# Substitutions in a minibinder for a glycerol-3-phosphate responsive antiterminator

The target is the glycerol-3-phosphate responsive antiterminator from Eubacteriales.

Target sequence: MKTFKAYPVIAAVRTPENFRQALDSKVRVLFMVGGDYFKAENLIKEFKEQNGLVFLHMDLIEGIGRDIGGIRHAVERTGIDGVISTKSHILKLAAKENLITVHRIFLMDNQALESGINLFKASKPDIIELTPGLIPRIVRKVSNEFEQPVITSGLVSKPSDVKTMIQAGAMNIVCSCEALWNL

Starting binder sequence: GEERFAAFKDMAYDFQERLRKAGDARRAEFREEFKAAYRQRFGPDSWSDALLDILFESMAEEFQ

Computed backbone of the complex, before any changes:
Amino acid sequence: MKTFKAYPVIAAVRTPENFRQALDSKVRVLFMVGGDYFKAENLIKEFKEQNGLVFLHMDLIEGIGRDIGGIRHAVERTGIDGVISTKSHILKLAAKENLITVHRIFLMDNQALESGINLFKASKPDIIELTPGLIPRIVRKVSNEFEQPVITSGLVSKPSDVKTMIQAGAMNIVCSCEALWNL
Amino acid sequence: GEERFAAFKDMAYDFQERLRKAGDARRAEFREEFKAAYRQRFGPDSWSDALLDILFESMAEEFQ
């Protein structure tokens, strides 16, 4: 978790251009949240060589299987550090490969919050991701419920959003807003 | 999940654009419209009125 605490923003990237911007930035943790895995392989290796951490959003990336074969391929080829998924079975496969697991849920109403809390108790991820992460009281509630670190994502575009969510209890904020990668 | 968040993103960008074009004079009007649209799309167990106010203000400000 030291690398997560070195900088509060995680870069969410989709394209090789996004990746290159992240390489030139202060971010030390990178989430690939879309795009073609094979186009990113060398860029992943490059970010790892800078002592960065790389996570693949298995639900969203293209070009590899959403199964143990795809996960093992990414580990072997690039040395990824973890995966993000909304699906417990993907996270279980990643855990067998000793990867860091990020369980993402979408919090659109009170039922989603209650269901998500129960889901995290069952899945026991390494990190909890809340989307959207725009309501501080909700972030605080989940942070107080679990010992696992909480991160937030979705529509974060301002430095004040980062400060507010960290104060609410988030360890990091995930965003694709490149301006926030160099605060 | 993902489909509902995508709908939220579309709604948020629409209201951001409305605010950008109309300016702060119509902010309160757009806040009430946003909350009504949110409740319609994501009800019946939607966030409280106070939380929806916070959500609107969070998404209404842009990094420029």
């Amino acid at each position: 978790m030291k690398t997560f605490k070195a900088y509060p923003v995680i870069a969410a990237v989709r394209t090789p251009e996004n990746f290159r911007q992240a390489l030139d930035s202060k971010v030390r943790v990178l989430f690939m949240v879309g795009g073609d895995y094979f186009k990113a392989e060398n860029l992943i290796k490059e970010f790892k060589e800078q002592n960065g951490l790389v996570f693949l959003h298995m639900d969203l990336i293209e070009g590899i299987g959403r199964d143990i074969g795809g996960i093992r391929h990414a580990v072997e080829r690039t040395g990824i550090d973890g995966v993000i998924s909304t699906k417990s079975h993907i996270l279980k496969l990643a855990a067998k490969e000793n990867l860091i697991t990020v369980h993402r849920i979408f919090l659109m109403d009170n039922q989603a919050l209650e269901s998500g809390i129960n889901l995290f108790k069952a899945s026991k991820p390494d990190i909890i991701e809340l989307t959207p992460g725009l309501i501080p009281r909700i972030v605080r509630k989940v942070s107080n419920e679990f010992e696992q670190p909480v991160i937030t994502s979705g529509l974060v575009s301002k430095p004040s959003d980062v400060k507010t969510m960290i104060q609410a209890g988030a360890m990091n904020i995930v965003c694709s807003c490149e301006a926030l990668w160099n605060l | 999940g993902e489909e509902r968040f995508a709908a939220f993103k579309d709604m948020a960008y629409d209201f951001q654009e409305r605010l950008r074009k109309a300016g702060d004079a119509r902010r309160a009007e757009f806040r009430e419209e946003f909350k009504a649209a949110y409740r319609q799309r994501f009800g019946p167990d939607s966030w409280s009125d106070a939380l929806l106010d916070i959500l609107f203000e969070s998404m209404a400000e842009e990094f420029q």

Every structure and effect described here is a computed prediction, not a measurement.

## Design 1

Is changing binder glutamate 2 to isoleucine beneficial, detrimental or neutral?

It is predicted to be neutral, so the starting binder remains the template, the best design so far. In helix 1, Glu2 rests against target Phe106. Isoleucine keeps that contact and also reaches target Leu60, but the extra hydrophobic packing brings no evident benefit.

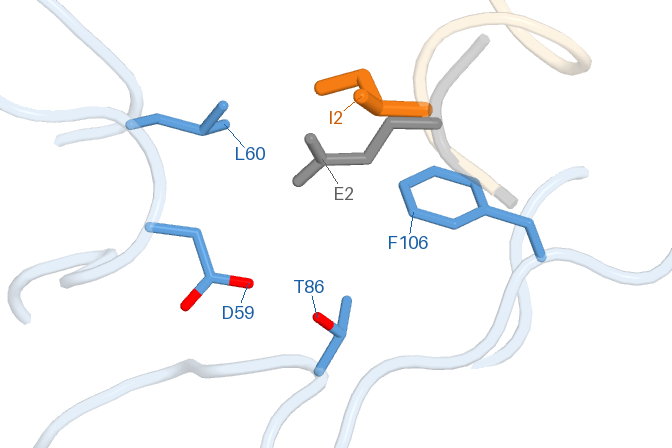
Glutamate 2 (gray) to isoleucine (orange), with target residues including Leu60 and Phe106 in blue. Dashes in these pictures mark polar contacts in a single prediction; the discussion ignores those that don't recur across predictions.

## Design 2

Are glutamate 2 to glutamine and phenylalanine 8 to arginine, together, a gain or a loss for binding?

A predicted loss, and the template stays. Binder Phe8, in helix 1, lies among target Met108, Pro132, Leu134 and Leu155. A charged arginine probably suits this nonpolar patch poorly, though the variant cannot be placed reliably and neither substitution is tested alone.

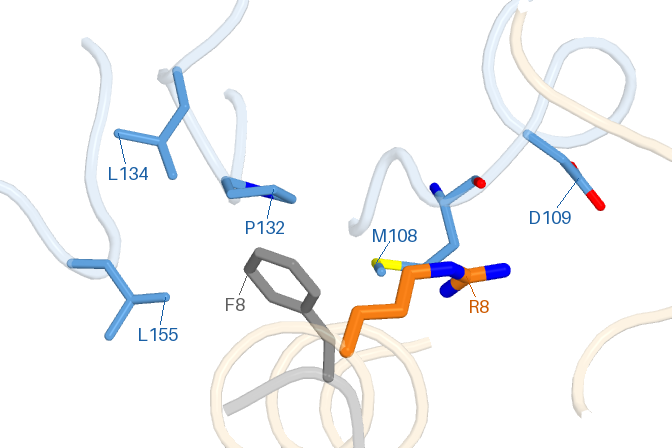
Phenylalanine 8 to arginine, overlaid on the template's pose, near target Met108, Pro132, Leu134 and Leu155.

## Design 3

With aspartate 45 to leucine and phenylalanine 63 to lysine, does the binder hold more tightly or more loosely than the template?

More loosely, by prediction, so both are dropped. The binder's loop residue Asp45 hydrogen-bonds with the backbone of target Asn110 and Gln111, while Phe63 has no lasting target contact. Leucine may fit this polar spot badly, or lysine may disturb the binder's fold; the uncertain pose leaves this open.

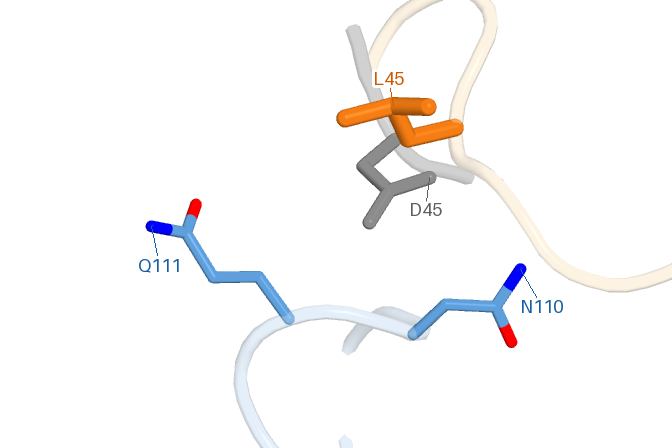
Aspartate 45 to leucine, beside target Asn110 and Gln111.

## Design 4

What is lysine 9 to phenylalanine likely to do to binding?

It is expected to diminish it, so lysine stays. Binder Lys9 leans from helix 1 onto target Leu155. A rigid ring may not fit where a flexible chain does, but there is no dependable pose to confirm this.

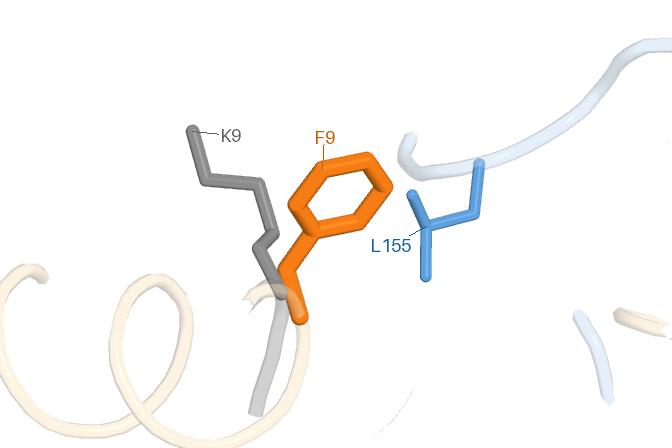
Lysine 9 to phenylalanine, overlaid on the template's pose, beside target Leu155.

## Design 5

Which word fits glutamate 2 to phenylalanine with tryptophan 47 to lysine: beneficial, detrimental or neutral?

Detrimental, as modelled, and the template is unchanged. From a binder loop, Trp47 nestles among target residues including Leu113, Ile135 and Ile138, and hydrogen-bonds to the backbone of target Met108. Lysine is unlikely to replace that broad ring, although the pose is unresolved and position 2 may contribute.

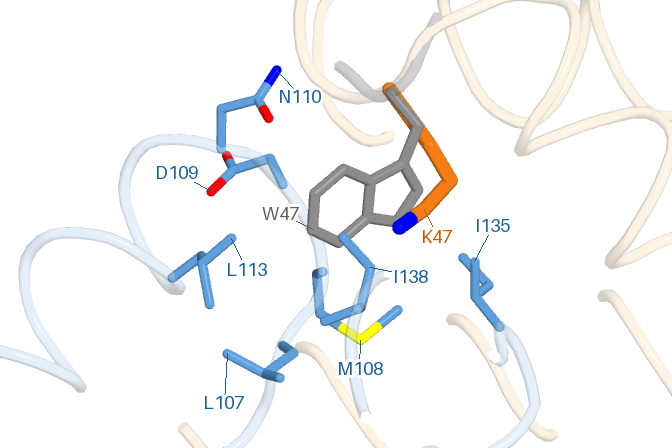
Tryptophan 47 to lysine, overlaid on the template's pose, among target Met108, Leu113, Ile135 and Ile138.

## Design 6

Would you call phenylalanine 5 to isoleucine plus leucine 55 to valine a gain or a loss?

The prediction suggests a loss, so neither is kept. Binder Phe5 meets target Phe106, Met108, Thr131 and Pro132, while Leu55 in helix 3 covers target Leu134 and Ile135. The smaller, beta-branched replacements may fill less space and favor helices less. No clear pose emerges, and their effects cannot be separated.

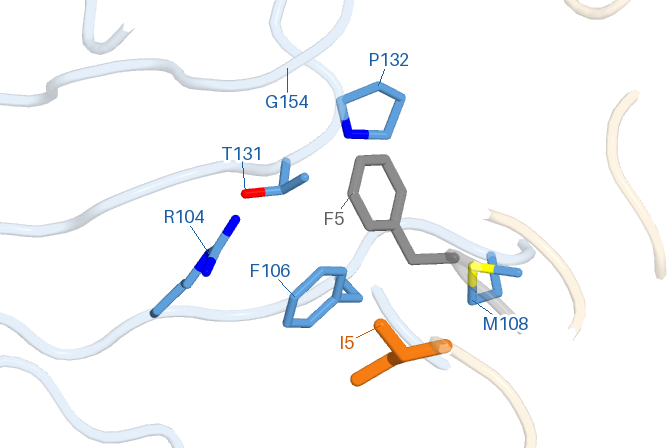
Phenylalanine 5 to isoleucine, near target Phe106, Met108, Thr131 and Pro132.

## Design 7

Does serine 58 to aspartate make binding tighter or looser?

Looser in the model, so serine stays. In helix 3, binder Ser58 hydrogen-bonds to the backbone of target Leu134. Aspartate cannot donate a hydrogen bond as a hydroxyl can, a plausible explanation, though the variant's placement is uncertain.

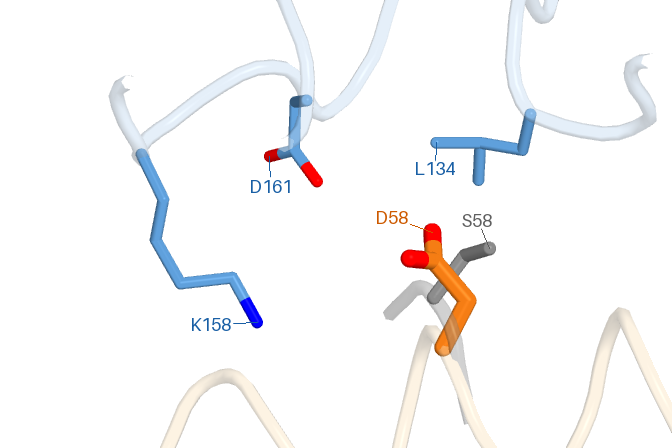
Serine 58 to aspartate, near target Leu134, Lys158 and Asp161.

## Design 8

What are glutamate 61 to asparagine and glutamate 62 to glutamine likely to do?

They are predicted to enhance binding, and this design becomes the template. In helix 3, binder Asn61 keeps a backbone hydrogen bond to target Lys158 but loses the packing against it. Whereas Glu62 only grazes the target, Gln62 packs against target Leu155 and hydrogen-bonds with target Ser157 and Asp161. Binder Ile54 also gains contact with target Ile135. A neutral amide probably suits the acidic Asp161 better than a carboxylate does, but the credit belongs to the pair.

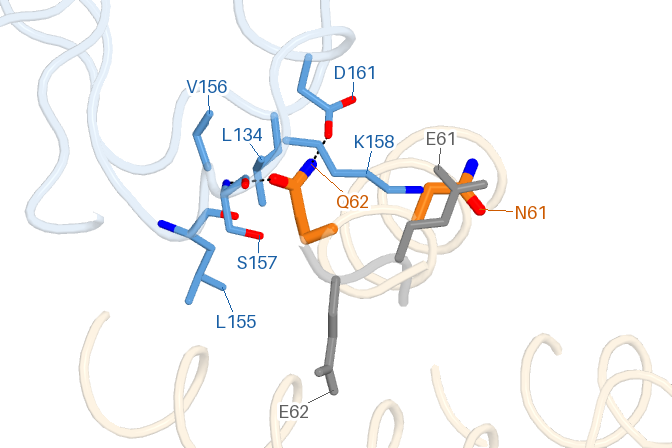
Glutamate 61 to asparagine and glutamate 62 to glutamine, near target Leu155, Ser157, Lys158 and Asp161.

## Design 9

Is isoleucine 54 to alanine beneficial, detrimental or neutral?

Beneficial, by prediction, and it joins the template. Alanine gives up most of this helix 3 position's contact with target Ile135. Meanwhile, binder Leu51 reaches target Ile138, and binder Ser46 takes over a backbone hydrogen bond with target Asn110 as binder Asp45 loses its contacts. The smaller side chain may let the binder settle differently.

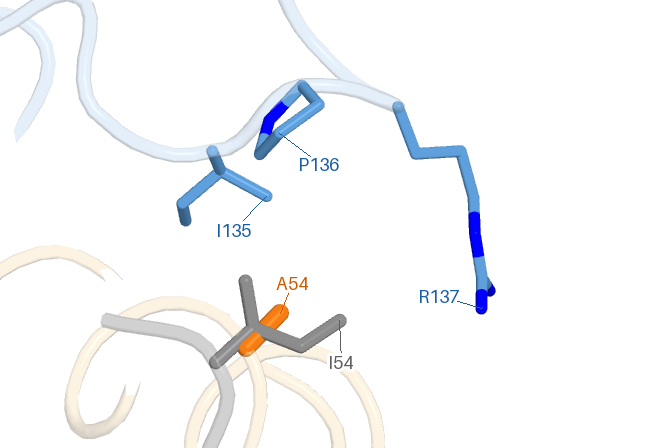
Isoleucine 54 to alanine, near target Ile135, Pro136 and Arg137.

## Design 10

Is phenylalanine 5 to asparagine a gain or a loss?

A large predicted loss, so the template keeps Phe5. The variant has no trustworthy pose, but a small polar amide presumably cannot replace the ring's packing against target Phe106, Met108 and Pro132.

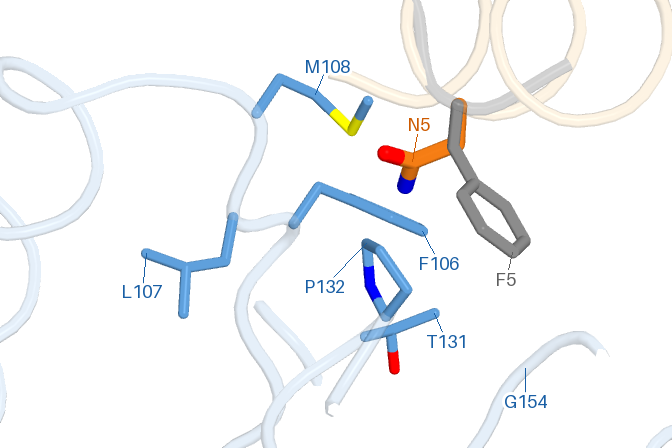
Phenylalanine 5 to asparagine, overlaid on the template's pose, near target Phe106, Met108 and Pro132.

## Design 11

With glutamate 2 to serine and phenylalanine 5 to leucine, is binding tighter or looser?

Much looser, as computed, and both are set aside. Binder Ser2 scarcely reaches target Phe106, while Leu5 retains target Phe106, Thr131 and Pro132 but loses Met108. Hydrophobicity alone may be insufficient at position 5, though serine could share the blame.

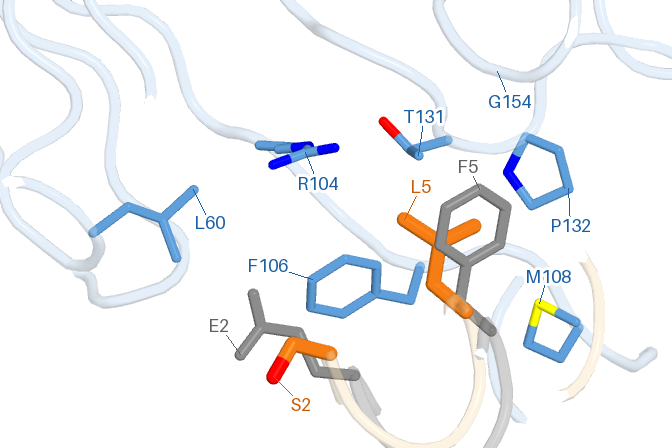
Glutamate 2 to serine and phenylalanine 5 to leucine, near target Phe106, Met108 and Pro132.

## Design 12

What is leucine 51 to aspartate likely to do to binding?

It is expected to enhance it, and this becomes the template. Binder Leu51, in helix 3, lies against target Arg137 and Ile138. Aspartate instead forms a salt bridge with Arg137 and touches target Ile135. Pairing with the arginine's charge seems worth more than nonpolar contact here.

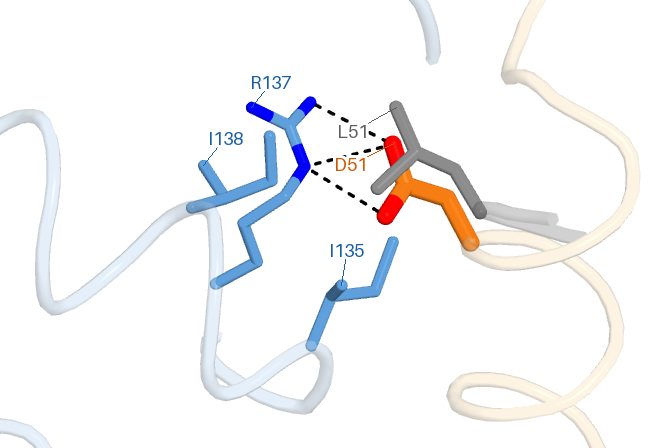
Leucine 51 to aspartate, near target Ile135, Arg137 and Ile138.

## Design 13

Would you class tryptophan 47 to leucine as beneficial, detrimental or neutral?

Detrimental in the prediction, so tryptophan stays. Leucine contacts only target Asp109, losing the hydrogen bond to the target's Met108 backbone and the reach to Leu113, Ile135 and Ile138. This site appears to favor the indole's size and its hydrogen-bond donor.

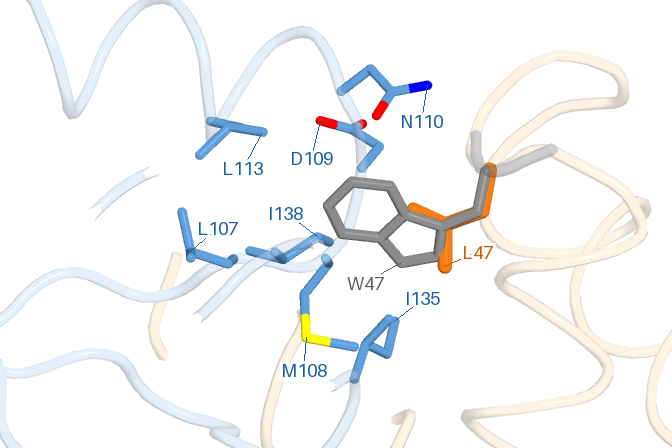
Tryptophan 47 to leucine, among target Met108, Asp109, Leu113, Ile135 and Ile138.

## Design 14

Do aspartate 51 to methionine and asparagine 61 to glutamate amount to a gain or a loss?

A large computed loss, leaving the template as it is. Binder Met51 cannot form the salt bridge and only brushes target Ile135 and Arg137. Binder Ser46 loses a hydrogen bond to target Asn110, and binder Trp47 loses touch with target Ile135. Glu61 regains a backbone hydrogen bond to target Lys158, which Asn61 hardly contacts in this template. The missing charge pair probably matters, but is not isolated here.

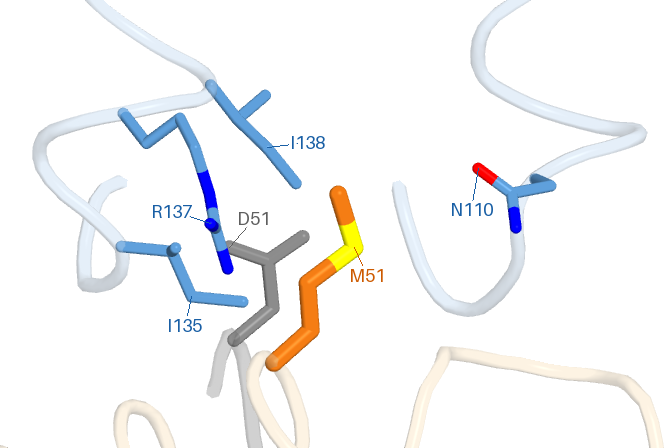
Aspartate 51 to methionine, near target Asn110, Ile135, Arg137 and Ile138.

## Design 15

With arginine 4 to valine and tyrosine 38 to arginine, does the binder hold more tightly or more loosely?

Far more loosely, by prediction, so neither is adopted. Valine forfeits binder Arg4's salt bridge with target Asp109 and most of its contact with target Met108. In helix 2, binder Arg38 preserves tyrosine's hydrogen bond to the Met108 backbone but not its packing, and binder Phe5 also loses Met108. Uncovering this methionine and unpairing Asp109 may together outweigh a new salt bridge between binder Glu2 and target Arg104.

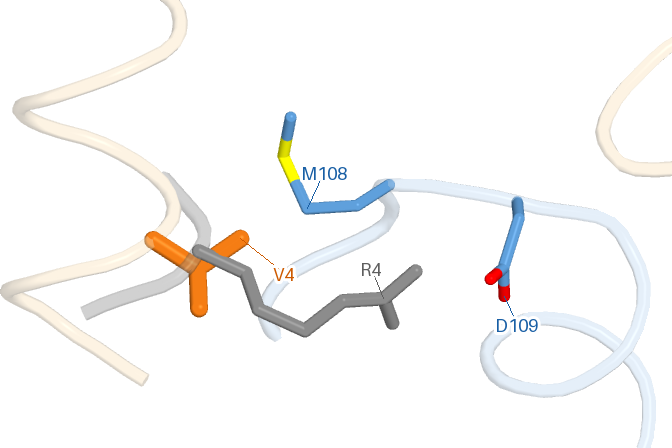
Arginine 4 to valine, beside target Met108 and Asp109.

## What this target wants from a binder

Design 12 is the best overall, with a confidently modelled interface and far better predicted binding than the start. It carries leucine 51 to aspartate, isoleucine 54 to alanine, glutamate 61 to asparagine and glutamate 62 to glutamine.

Final binder sequence: GEERFAAFKDMAYDFQERLRKAGDARRAEFREEFKAAYRQRFGPDSWSDADLDALFESMANQFQ

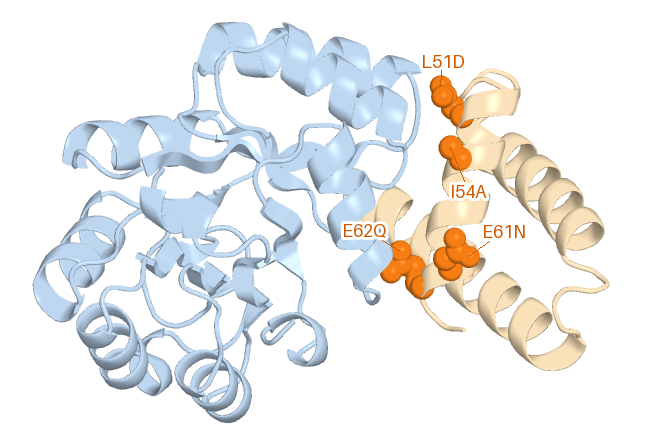
The final complex, with the target pale blue, the binder pale orange and side chains that differ from the start as orange spheres.

The predictions favor an aromatic core around target Met108, formed by binder Phe5, Phe8, Tyr38, Phe42 and Trp47, with Leu55 covering target Leu134 and Ile135. The evidence is most direct for Phe5 and Trp47, each of which is substituted on its own.

Around that core, they favor matched polar groups on the binder: an acid at 51 for target Arg137, serine at 58 for the target's Leu134 backbone and, judging from paired substitutions, arginine at 4 for target Asp109 and neutral amides at 61 and 62. Position 54 does better with a small alanine than with isoleucine.

They weigh against shrinking the core aromatics or making them polar, breaking the salt bridges, and placing phenylalanine at 9 or aspartate at 58.